Minibinder mutants against a putative DNA alkylation repair enzyme

Target sequence: MTTAASVQKDLAAFARLNRVSDYLRFFKAGPGEYGEGDEFIGVRVPDSREVAKAHKDLPLSEIQKLLDSKIHEERFVGLAILIYRFKKAQHPKSLDLQVQKEIFDFYMKNLYSQRVNNWDLIDSTAPYLGYYLLGRPGTTKLLDQLAASESLWERRAAVMFTFAFIREFELDDTLRLCKKLLNDPHDLMHKACGWMLRELGKQDLGALREFLAANVGRMPRTMLRYAIEKMSERERKEWLKR

Starting binder: MDDFEEAYRELMEMMNAFDDFLEDAKDYLQFIAELLFEGVITFEQFIDRFEDVEEAVEEAKEEYEESEREFEELI

Predicted starting complex, target first:
């Protein structure tokens, strides 16, 4: 029997209340910080993933209860279950486009309603869900709208969705979004863009160099450092001078 | 460099690799069970291979648990 309540019970068994303050600091959940208002019970990531595996058949209506929770680990488990099922629906032997669509639409509803609201929740989901968007009409418009959002998490999701495209050698959306986001004020956006540029460079170093040649003078330094991290020491020093 | 998000990503990659390894181990165990059922291998050969898989899973689990402990020390 799997319900949101049974997930909550299983998570509570792993709670470490003496670690809650550490989690609050780590995920920046204090006043004025990007995770303000988030709550934790100190469950280790492997334990949360085991709870998700034990409840992989949890219906979407019960997952919604987890995503409505203020407790970060409950939202994490709900998302982990979604991603498990999305990956299965992507697998050639169990390909299911309708399940992919249901999960993607459910995810977007929760992104827009601020249930997916810290960097780890975006980073553990969007890279997989991006495969739903690859080659689909309307993707460019969706990504541009997300990248222009007042929501940090919608902007980060836009960038992280393109990880799937990079892995399939489709680089244009990453380059376009990172250029649009050069002036983004938030450090987490500089890191996300830098990370995706680094991954893009693993696929096509020439494309990365072209982006840098056109934009290095305007790039936030953190974005630049992240983007060039896999280059030789000599080349990194040359880009950092500019 | 901010190591926090990078450390989290590395832990998640390790966990995903372990999950993939477990699926491969399950497939292999099913395969050697089929060989036993069809008489291709003996019961002793099956048990030897089963024990090899158990040892490999335990080693992979220990590696992943060490990575998790290192991540938890960063928090």
């Amino acid at each position: 029997m799997t319900t949101a309540a049974s997930v909550q019970k299983d998570l509570a068994a792993f709670a470490r209340l003496n670690r809650v303050s550490d989690y609050l600091r780590f995920f920046k959940a204090g006043p004025g910080e990007y995770g303000e208002g988030d709550e934790f019970i100190g469950v280790r990531v492997p334990d949360s993933r085991e709870v998700a595996k034990a409840h992989k058949d949890l219906p979407l209506s019960e997952i919604q209860k987890l995503l409505d929770s203020k407790i970060h680990e409950e939202r994490f488990v709900g998302l982990a279950i979604l991603i498990y099922r999305f990956k299965k629906a992507q697998h050639p032997k169990s390909l299911d486009l309708q399940v992919q669509k249901e999960i993607f639409d459910f995810y977007m509803k929760n992104l827009y309603s601020q249930r997916v609201n810290n960097w780890d929740l975006i980073d553990s989901t969007a890279p997989y869900l991006g495969y739903y968007l690859l080659g689909r009409p309307g993707t460019t418009k969706l990504l541009d709208q997300l990248a222009a959002s007042e929501s940090l998490w919608e902007r980060r999701a836009a960038v992280m969705f393109t990880f799937a495209f990079i892995r399939e050698f489709e680089l244009d959306d990453t380059l376009r979004l990172c250029k649009k986001l050069l002036n983004d004020p938030h450090d987490l956006m500089h890191k996300a863009c830098g990370w995706m540029l680094r991954e893009l460079g693993k696929q096509d170093l020439g494309a990365l160099r072209e982006f840098l040649a056109a934009n290095v003078g305007r790039m936030p330094r953190t974005m630049l450092r992240y983007a060039i991290e896999k280059m030789s020491e000599r080349e990194r020093k040359e880009w950092l001078k500019r | 460099m901010d190591d926090f998000e990078e450390a989290y990503r590395e832990l998640m990659e390790m966990m995903n690799a372990f999950d993939d390894f477990l699926e491969d181990a399950k497939d292999y165990l099913q395969f050697i069970a089929e060989l036993l059922f069809e008489g291709v291998i003996t019961f002793e050969q099956f048990i030897d291979r089963f024990e090899d898989v158990e040892e490999a899973v335990e080693e992979a689990k220990e590696e992943y648990e060490e990575s998790e402990r290192e991540f938890e020390e960063l928090i």

All structures and binding effects described here came from computed models of the complex, not from measurement.

The first mutant changed binder arginine 9 to histidine and leucine 11 to tyrosine. Arg9 had rested on target Trp195, near the like charge of Arg198, while Leu11 had no stable contact. The pair was predicted to strengthen binding and became the baseline. His9 kept Trp195 and hydrogen-bonded to target Asp123, and Tyr11 reached target Pro46. Reduced repulsion and new packing may both have helped.

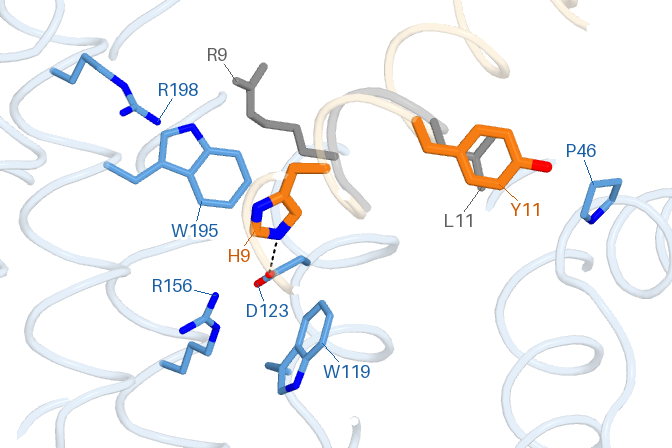
Arginine 9 to histidine and leucine 11 to tyrosine near target Pro46, Asp123 and Trp195, with old side chains gray, new ones orange and target residues blue. These views use one predicted model apiece and draw its polar contacts as dashes; the text counts only contacts that most of the models share.

Next came histidine 9 to glycine, glutamate 68 to phenylalanine and glutamate 72 to isoleucine. On the target, His9 had touched Asp123 and Trp195, Glu68 had grazed Pro46, and Glu72 had paired with Arg19. The predicted effect was strongly negative. No reliable placement emerged, possibly because glycine removes the ring's contacts and destabilizes helices.

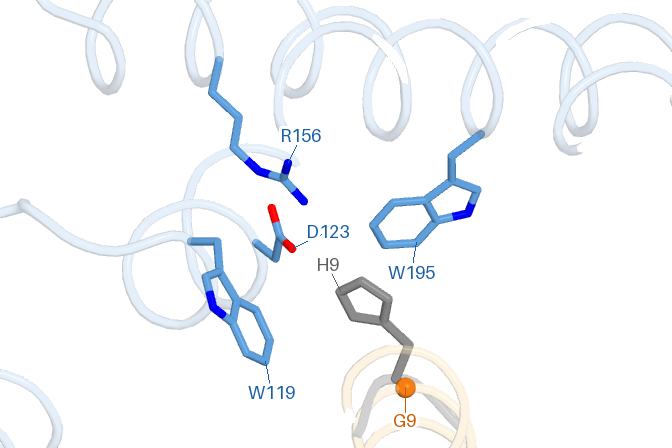
Histidine 9 to glycine by target Asp123 and Trp195, overlaid on the baseline pose.

Histidine 9 to tyrosine, at the same site, was combined with tyrosine 64 to phenylalanine and isoleucine 75 to lysine. Tyr64 had brushed target Pro46, and Ile75 had lain against target Asp22 and Phe26. Predicted binding weakened sharply, and the binder's position became uncertain. Tyrosine may have fitted poorly in histidine's place.

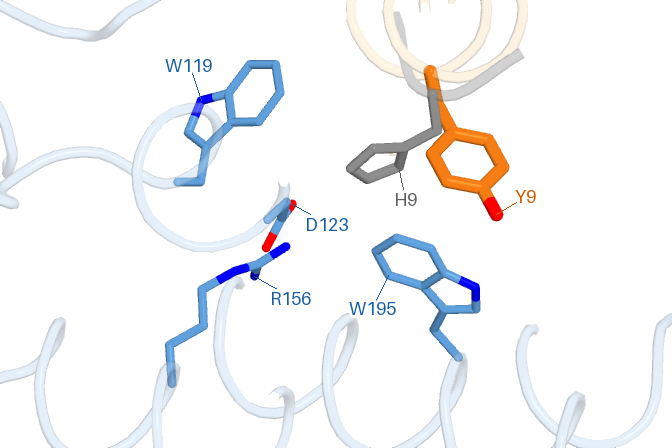
Histidine 9 to tyrosine near target Trp119, Asp123 and Trp195, superimposed on the baseline pose.

Another mutant returned histidine 9 to arginine and changed glutamate 6 to aspartate and isoleucine 75 to alanine. Besides the His9 and Ile75 contacts, this involved Glu6, which had met target Arg198 and Tyr226. The predicted effect was negative, with no dependable pose. Two shortened side chains and renewed repulsion from target Arg198 were plausible causes.

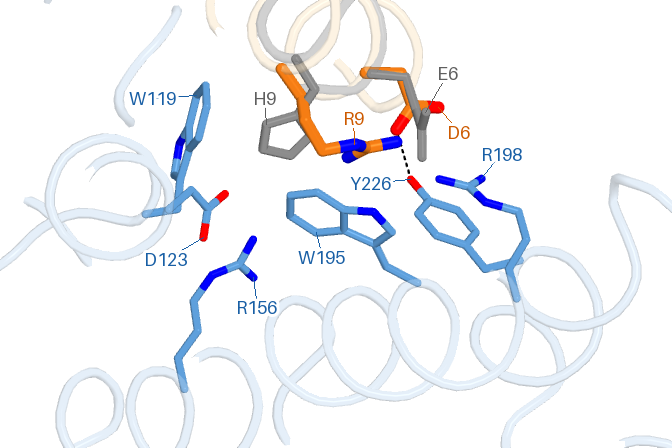
Histidine 9 to arginine and glutamate 6 to aspartate around target Trp195, Arg198 and Tyr226.

Glutamate 23 to leucine was paired with glutamate 72 to asparagine. Glu23 had no regular partner, whereas Glu72 formed the salt bridge to target Arg19. Binding was predicted to weaken greatly. The model could not place the binder with confidence, leaving the cause unclear.

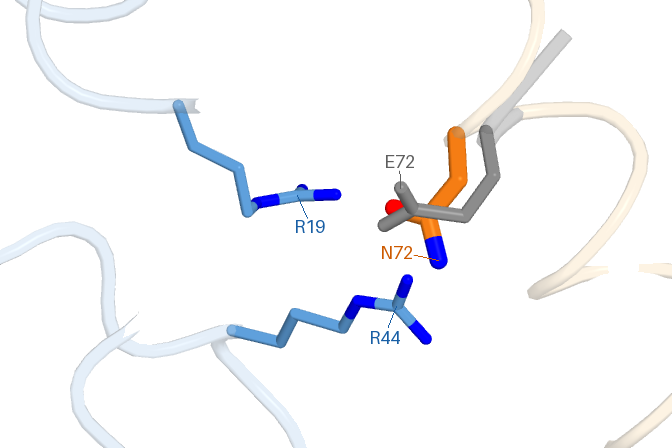
Glutamate 72 to asparagine beside target Arg19 and Arg44, overlaid on the baseline pose.

In the binder's first helix, phenylalanine 4 to tyrosine, tyrosine 8 to isoleucine and methionine 15 to tyrosine were tried together. On the target, Phe4 had contacted Phe26, Phe27 and Trp119; Tyr8, Val45, Trp119 and Asp120; and Met15, Val45, Pro46 and Arg49. A large predicted weakening followed, without a trustworthy pose. Isoleucine may have been unable to replace the broad ring of Tyr8.

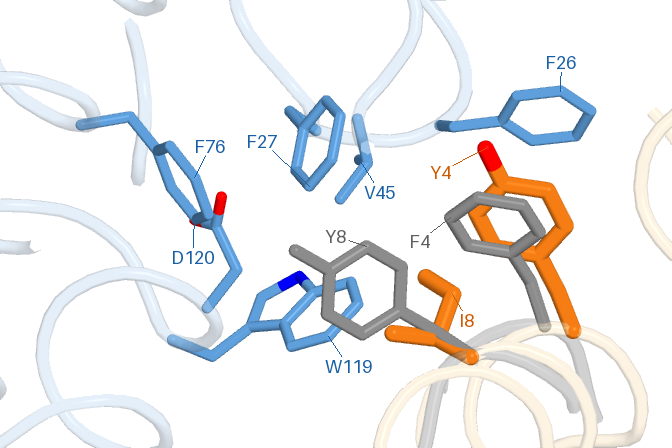
Tyrosine 8 to isoleucine and phenylalanine 4 to tyrosine near target Phe26, Phe27 and Trp119, superimposed on the baseline pose.

Glutamate 5 to glutamine came with methionine 12 to valine and glutamate 72 to lysine. Glu5 had met target Trp119 and Lys191, Met12 had skimmed target Val45, Arg49 and Phe76, and Glu72 had bridged to target Arg19. The predicted effect was heavily negative and the pose unresolved. Removing two acids that faced basic residues may have contributed.

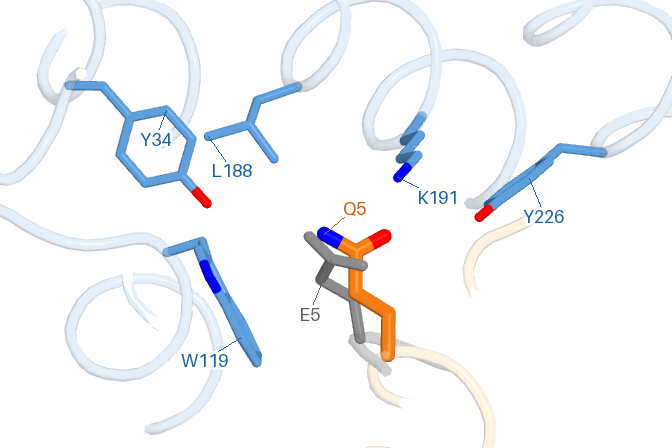
Glutamate 5 to glutamine by target Trp119 and Lys191, overlaid on the baseline pose.

Asparagine 16 to serine was tested with glutamate 23 to leucine. Asn16 had hydrogen-bonded to target Arg49 and Tyr128, while Glu23 lacked a lasting contact. This mutant was predicted to weaken binding severely and gave no credible pose. Serine was perhaps too short to reach those partners.

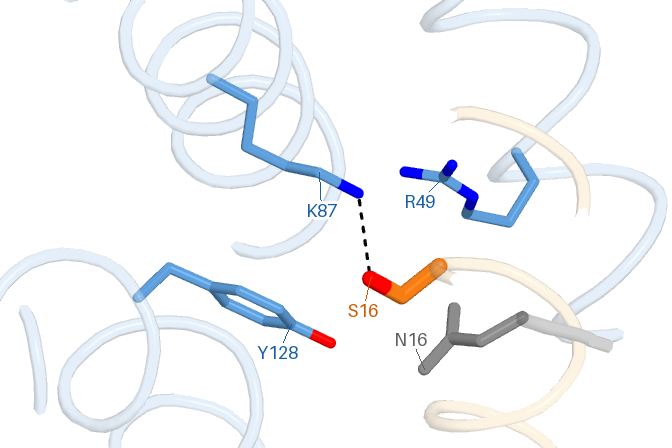
Asparagine 16 to serine near target Arg49, Lys87 and Tyr128.

Phenylalanine 4 to tyrosine reappeared with methionine 15 to alanine and lysine 26 to glutamate. Phe4 had sat against target Phe26, Phe27 and Trp119, Met15 against target Val45, Pro46 and Arg49, and Lys26 had no fixed partner. The predicted effect was strongly positive, and this became the baseline. Tyr4 kept the aromatic contacts, Ala15 just reached Arg49, and Glu26 remained unpaired. Elsewhere, binder Asp2 gained target Lys191 and His9 gained Trp119, while Glu6 lost its partners. These contacts did not readily explain so large a gain.

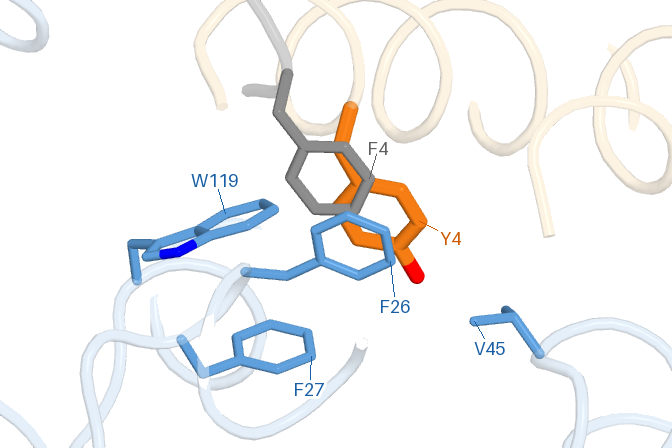
Phenylalanine 4 to tyrosine among target Phe26, Phe27, Val45 and Trp119.

Histidine 9 to arginine was then combined with alanine 15 to glutamate. His9 had touched target Trp119, Asp123 and Trp195, and Ala15 had grazed target Arg49. Predicted binding fell steeply, with no well-defined pose. This fitted a preference for histidine at position 9, although Glu15 could also have been responsible.

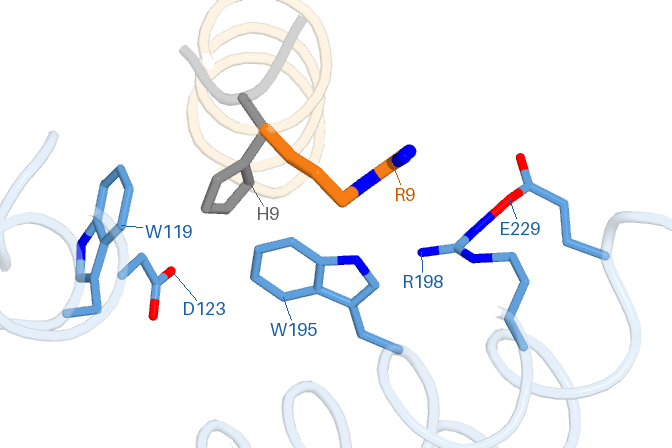
Histidine 9 to arginine near target Asp123, Trp195 and Arg198.

The following mutant carried methionine 1 to phenylalanine, tyrosine 4 to phenylalanine and phenylalanine 71 to lysine. On the target, Met1 had contacted Arg25, Phe26 and Lys28, Tyr4 the aromatic cluster, and Phe71 Val45 and Pro46. Together they were predicted to weaken binding markedly. Phe4 retained the cluster, but Phe1 and Lys71 made no persistent contact, suggesting that lost nonpolar packing was costly.

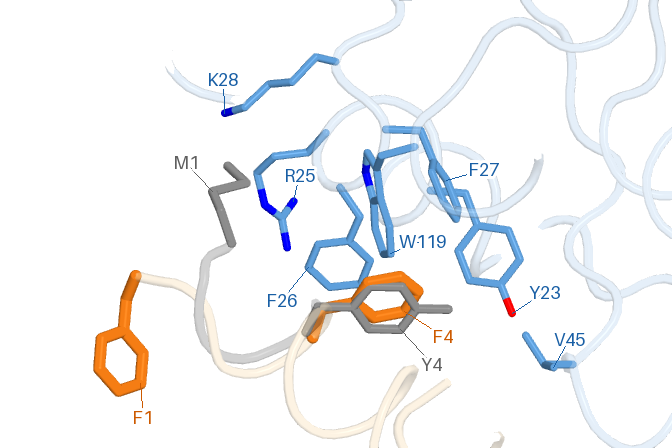
Tyrosine 4 to phenylalanine and methionine 1 to phenylalanine around target Phe26, Phe27 and Lys28.

Tyrosine 4 to glutamine, glutamate 68 to aspartate and phenylalanine 71 to leucine were made together. Tyr4 had occupied the target's aromatic cluster, Glu68 had touched target Pro46, and Phe71 both Val45 and Pro46. The predicted effect was large and negative. Gln4 kept only target Phe26, and Leu71 only Val45. Asp68 gained a salt bridge to target Arg44, which apparently could not offset the two missing rings.

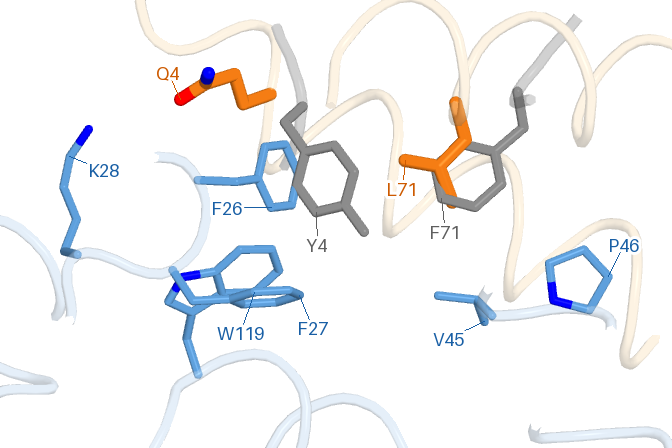
Tyrosine 4 to glutamine and phenylalanine 71 to leucine near target Phe26, Val45, Pro46 and Trp119.

Methionine 1 to glycine accompanied tyrosine 8 to phenylalanine and alanine 56 to isoleucine. Met1 had lain along target Arg25, Phe26 and Lys28, and Ala56 had no stable contact. Tyr8 had touched target Val45, Trp119 and Asp120, hydrogen-bonding to the Asp120 backbone. Predicted binding was essentially unchanged, so the baseline stayed. Phe8 lost the hydrogen bond but kept the packing and added target Phe76, while Gly1 and Ile56 stayed clear. The ring at position 8 seemed more important than its hydroxyl, and Met1 appeared dispensable.

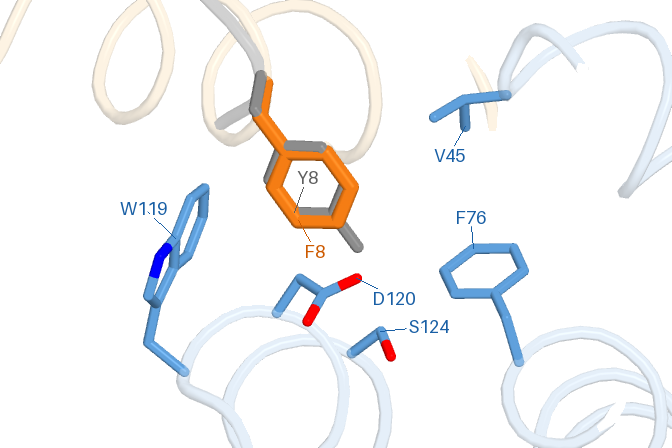
Tyrosine 8 to phenylalanine among target Val45, Phe76, Trp119 and Asp120.

Glutamate 23 to leucine was next joined by phenylalanine 31 to aspartate and isoleucine 75 to valine. Glu23 by now touched target His91, Phe31 had no regular partner, and Ile75 rested on target Arg19 and Phe26. The set was predicted to strengthen binding and was carried forward. On the target, Leu23 met Lys87 and His91, Asp31 formed a salt bridge with Lys93, and the Val75 backbone hydrogen-bonded to Arg19. Better packing and charge matching may have shared the credit. Leu23 had also appeared in two mutants with weaker predicted binding, so its effect may depend on context.

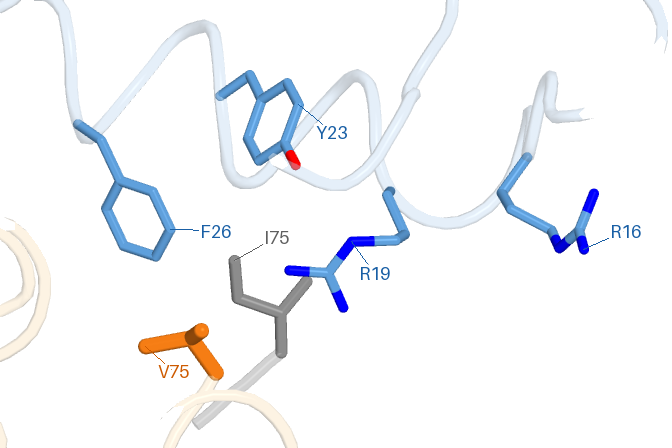
Isoleucine 75 to valine near target Arg19, Tyr23 and Phe26.

Glutamate 34 to arginine was tried with glutamate 72 to valine. Glu34 had paired with target Lys93, and Glu72 now lay on target Arg44 and Pro46, near the like charge of Asp47. The predicted effect was neutral, and neither was kept. Arg34 lost the salt bridge, while Val72 preserved the packing. Neither acid seemed essential here, though a loss and a gain could have cancelled.

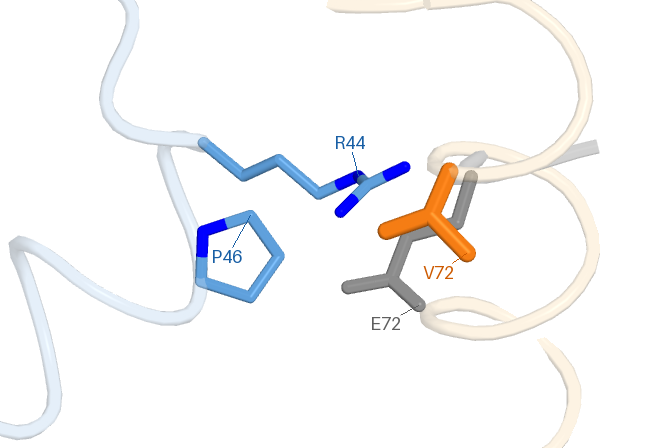
Glutamate 72 to valine beside target Arg44 and Pro46.

Alanine 15 to tryptophan, asparagine 16 to histidine and valine 75 to tryptophan each added bulk. On the target, Ala15 had touched Arg49, Asn16 had hydrogen-bonded to Lys87 and Tyr128, and Val75 to Arg19 through its backbone. Predicted binding hardly moved, and the baseline stood. Trp15 added target Val45 and Phe76, His16 kept Lys87 and Tyr128 and bonded to the Ser124 backbone, and Trp75 added Phe26. The gains may have been offset as binder Tyr11 lost a hydrogen bond to target Arg49 and Asp19 its salt bridge to Lys53.

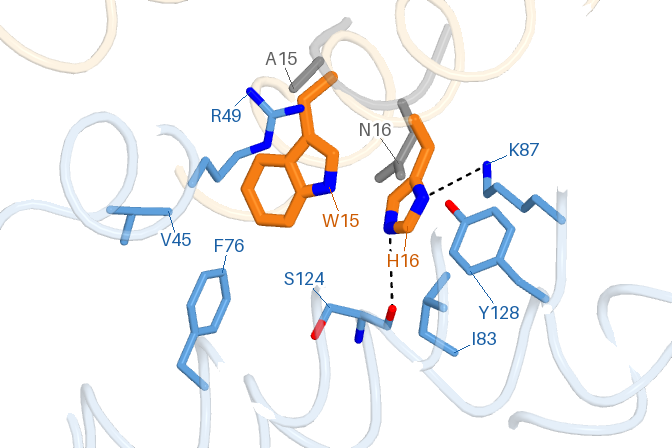
Asparagine 16 to histidine and alanine 15 to tryptophan near target Arg49, Phe76, Lys87 and Tyr128.

Leucine 23 to methionine went with glutamate 26 to glycine and glutamate 68 to isoleucine. Leu23 had contacted target Lys87 and His91, Glu26 now bridged to target Lys88, and Glu68 touched target Pro46. No appreciable change in binding was predicted, and the mutant was set aside. Met23 also reached target Tyr84 and Lys88, perhaps compensating for the salt bridge lost with Gly26, and Ile68 stayed on Pro46.

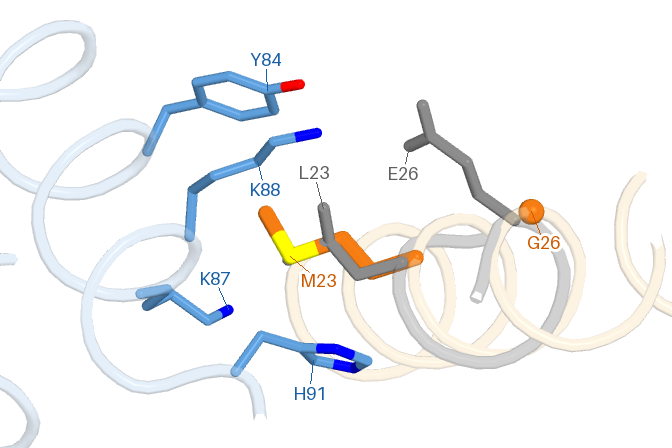
Leucine 23 to methionine and glutamate 26 to glycine by target Tyr84, Lys87, Lys88 and His91.

Tyrosine 8 to lysine was combined with glutamate 68 to lysine and glutamate 72 to aspartate. Tyr8 had sat among target Val45, Trp119 and Asp120, Glu68 on Pro46, and Glu72 on Arg44 and Pro46. Binding was predicted to weaken drastically, and no convincing pose was found. Placing a charge in the ring's largely nonpolar site was a likely contributor.

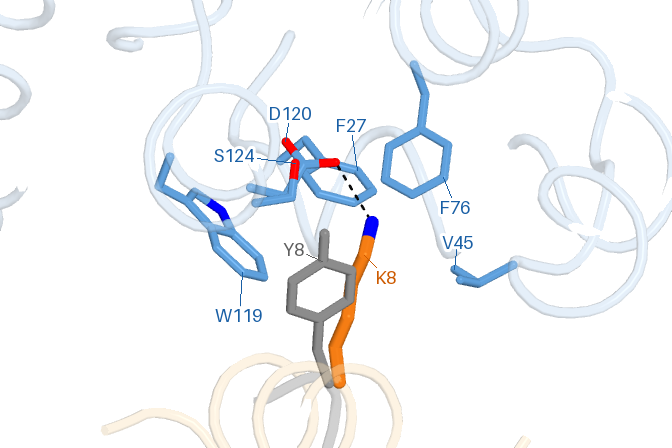
Tyrosine 8 to lysine among target Val45, Phe76, Trp119 and Asp120.

The best design was therefore the baseline that introduced Leu23, Asp31 and Val75, retaining Tyr4, His9, Tyr11, Ala15 and Glu26. It had a confidently modelled interface and much stronger predicted binding than the start.

Final binder: MDDYEEAYHEYMEMANAFDDFLLDAEDYLQDIAELLFEGVITFEQFIDRFEDVEEAVEEAKEEYEESEREFEELV

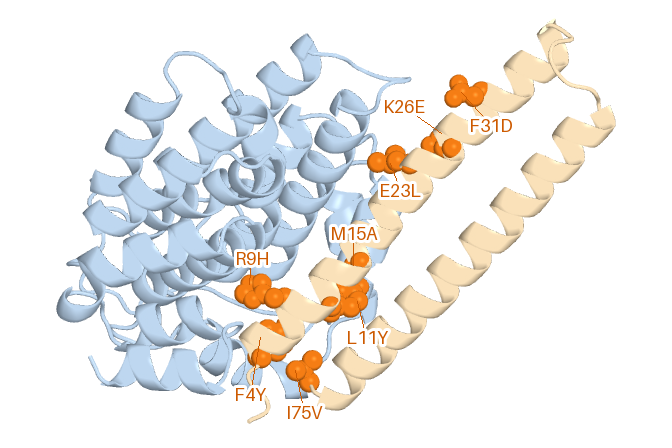
The final complex, with the target pale blue, the binder pale orange and side chains differing from the start as orange spheres.

Overall, the predictions favored aromatic rings at binder positions 4 and 8 against the target's Phe26, Phe27, Val45 and Trp119, histidine at 9 beside Asp123 and Trp195, and rings at 11 and 71 over Val45 and Pro46. Further along the first helix, they favored asparagine or histidine at 16 for target Lys87 and Tyr128, leucine or methionine at 23 against His91, and acids at 5, 19, 20, 26 and 31 facing the target's basic residues. Positions 15 and 75 accepted both small and large side chains in some combinations. The predictions argued against removing the rings at 4, 8 or 71, replacing His9, shortening Asn16, or putting lysine at 68, 72 or 75. Because every mutant combined mutations, these preferences remained inferences.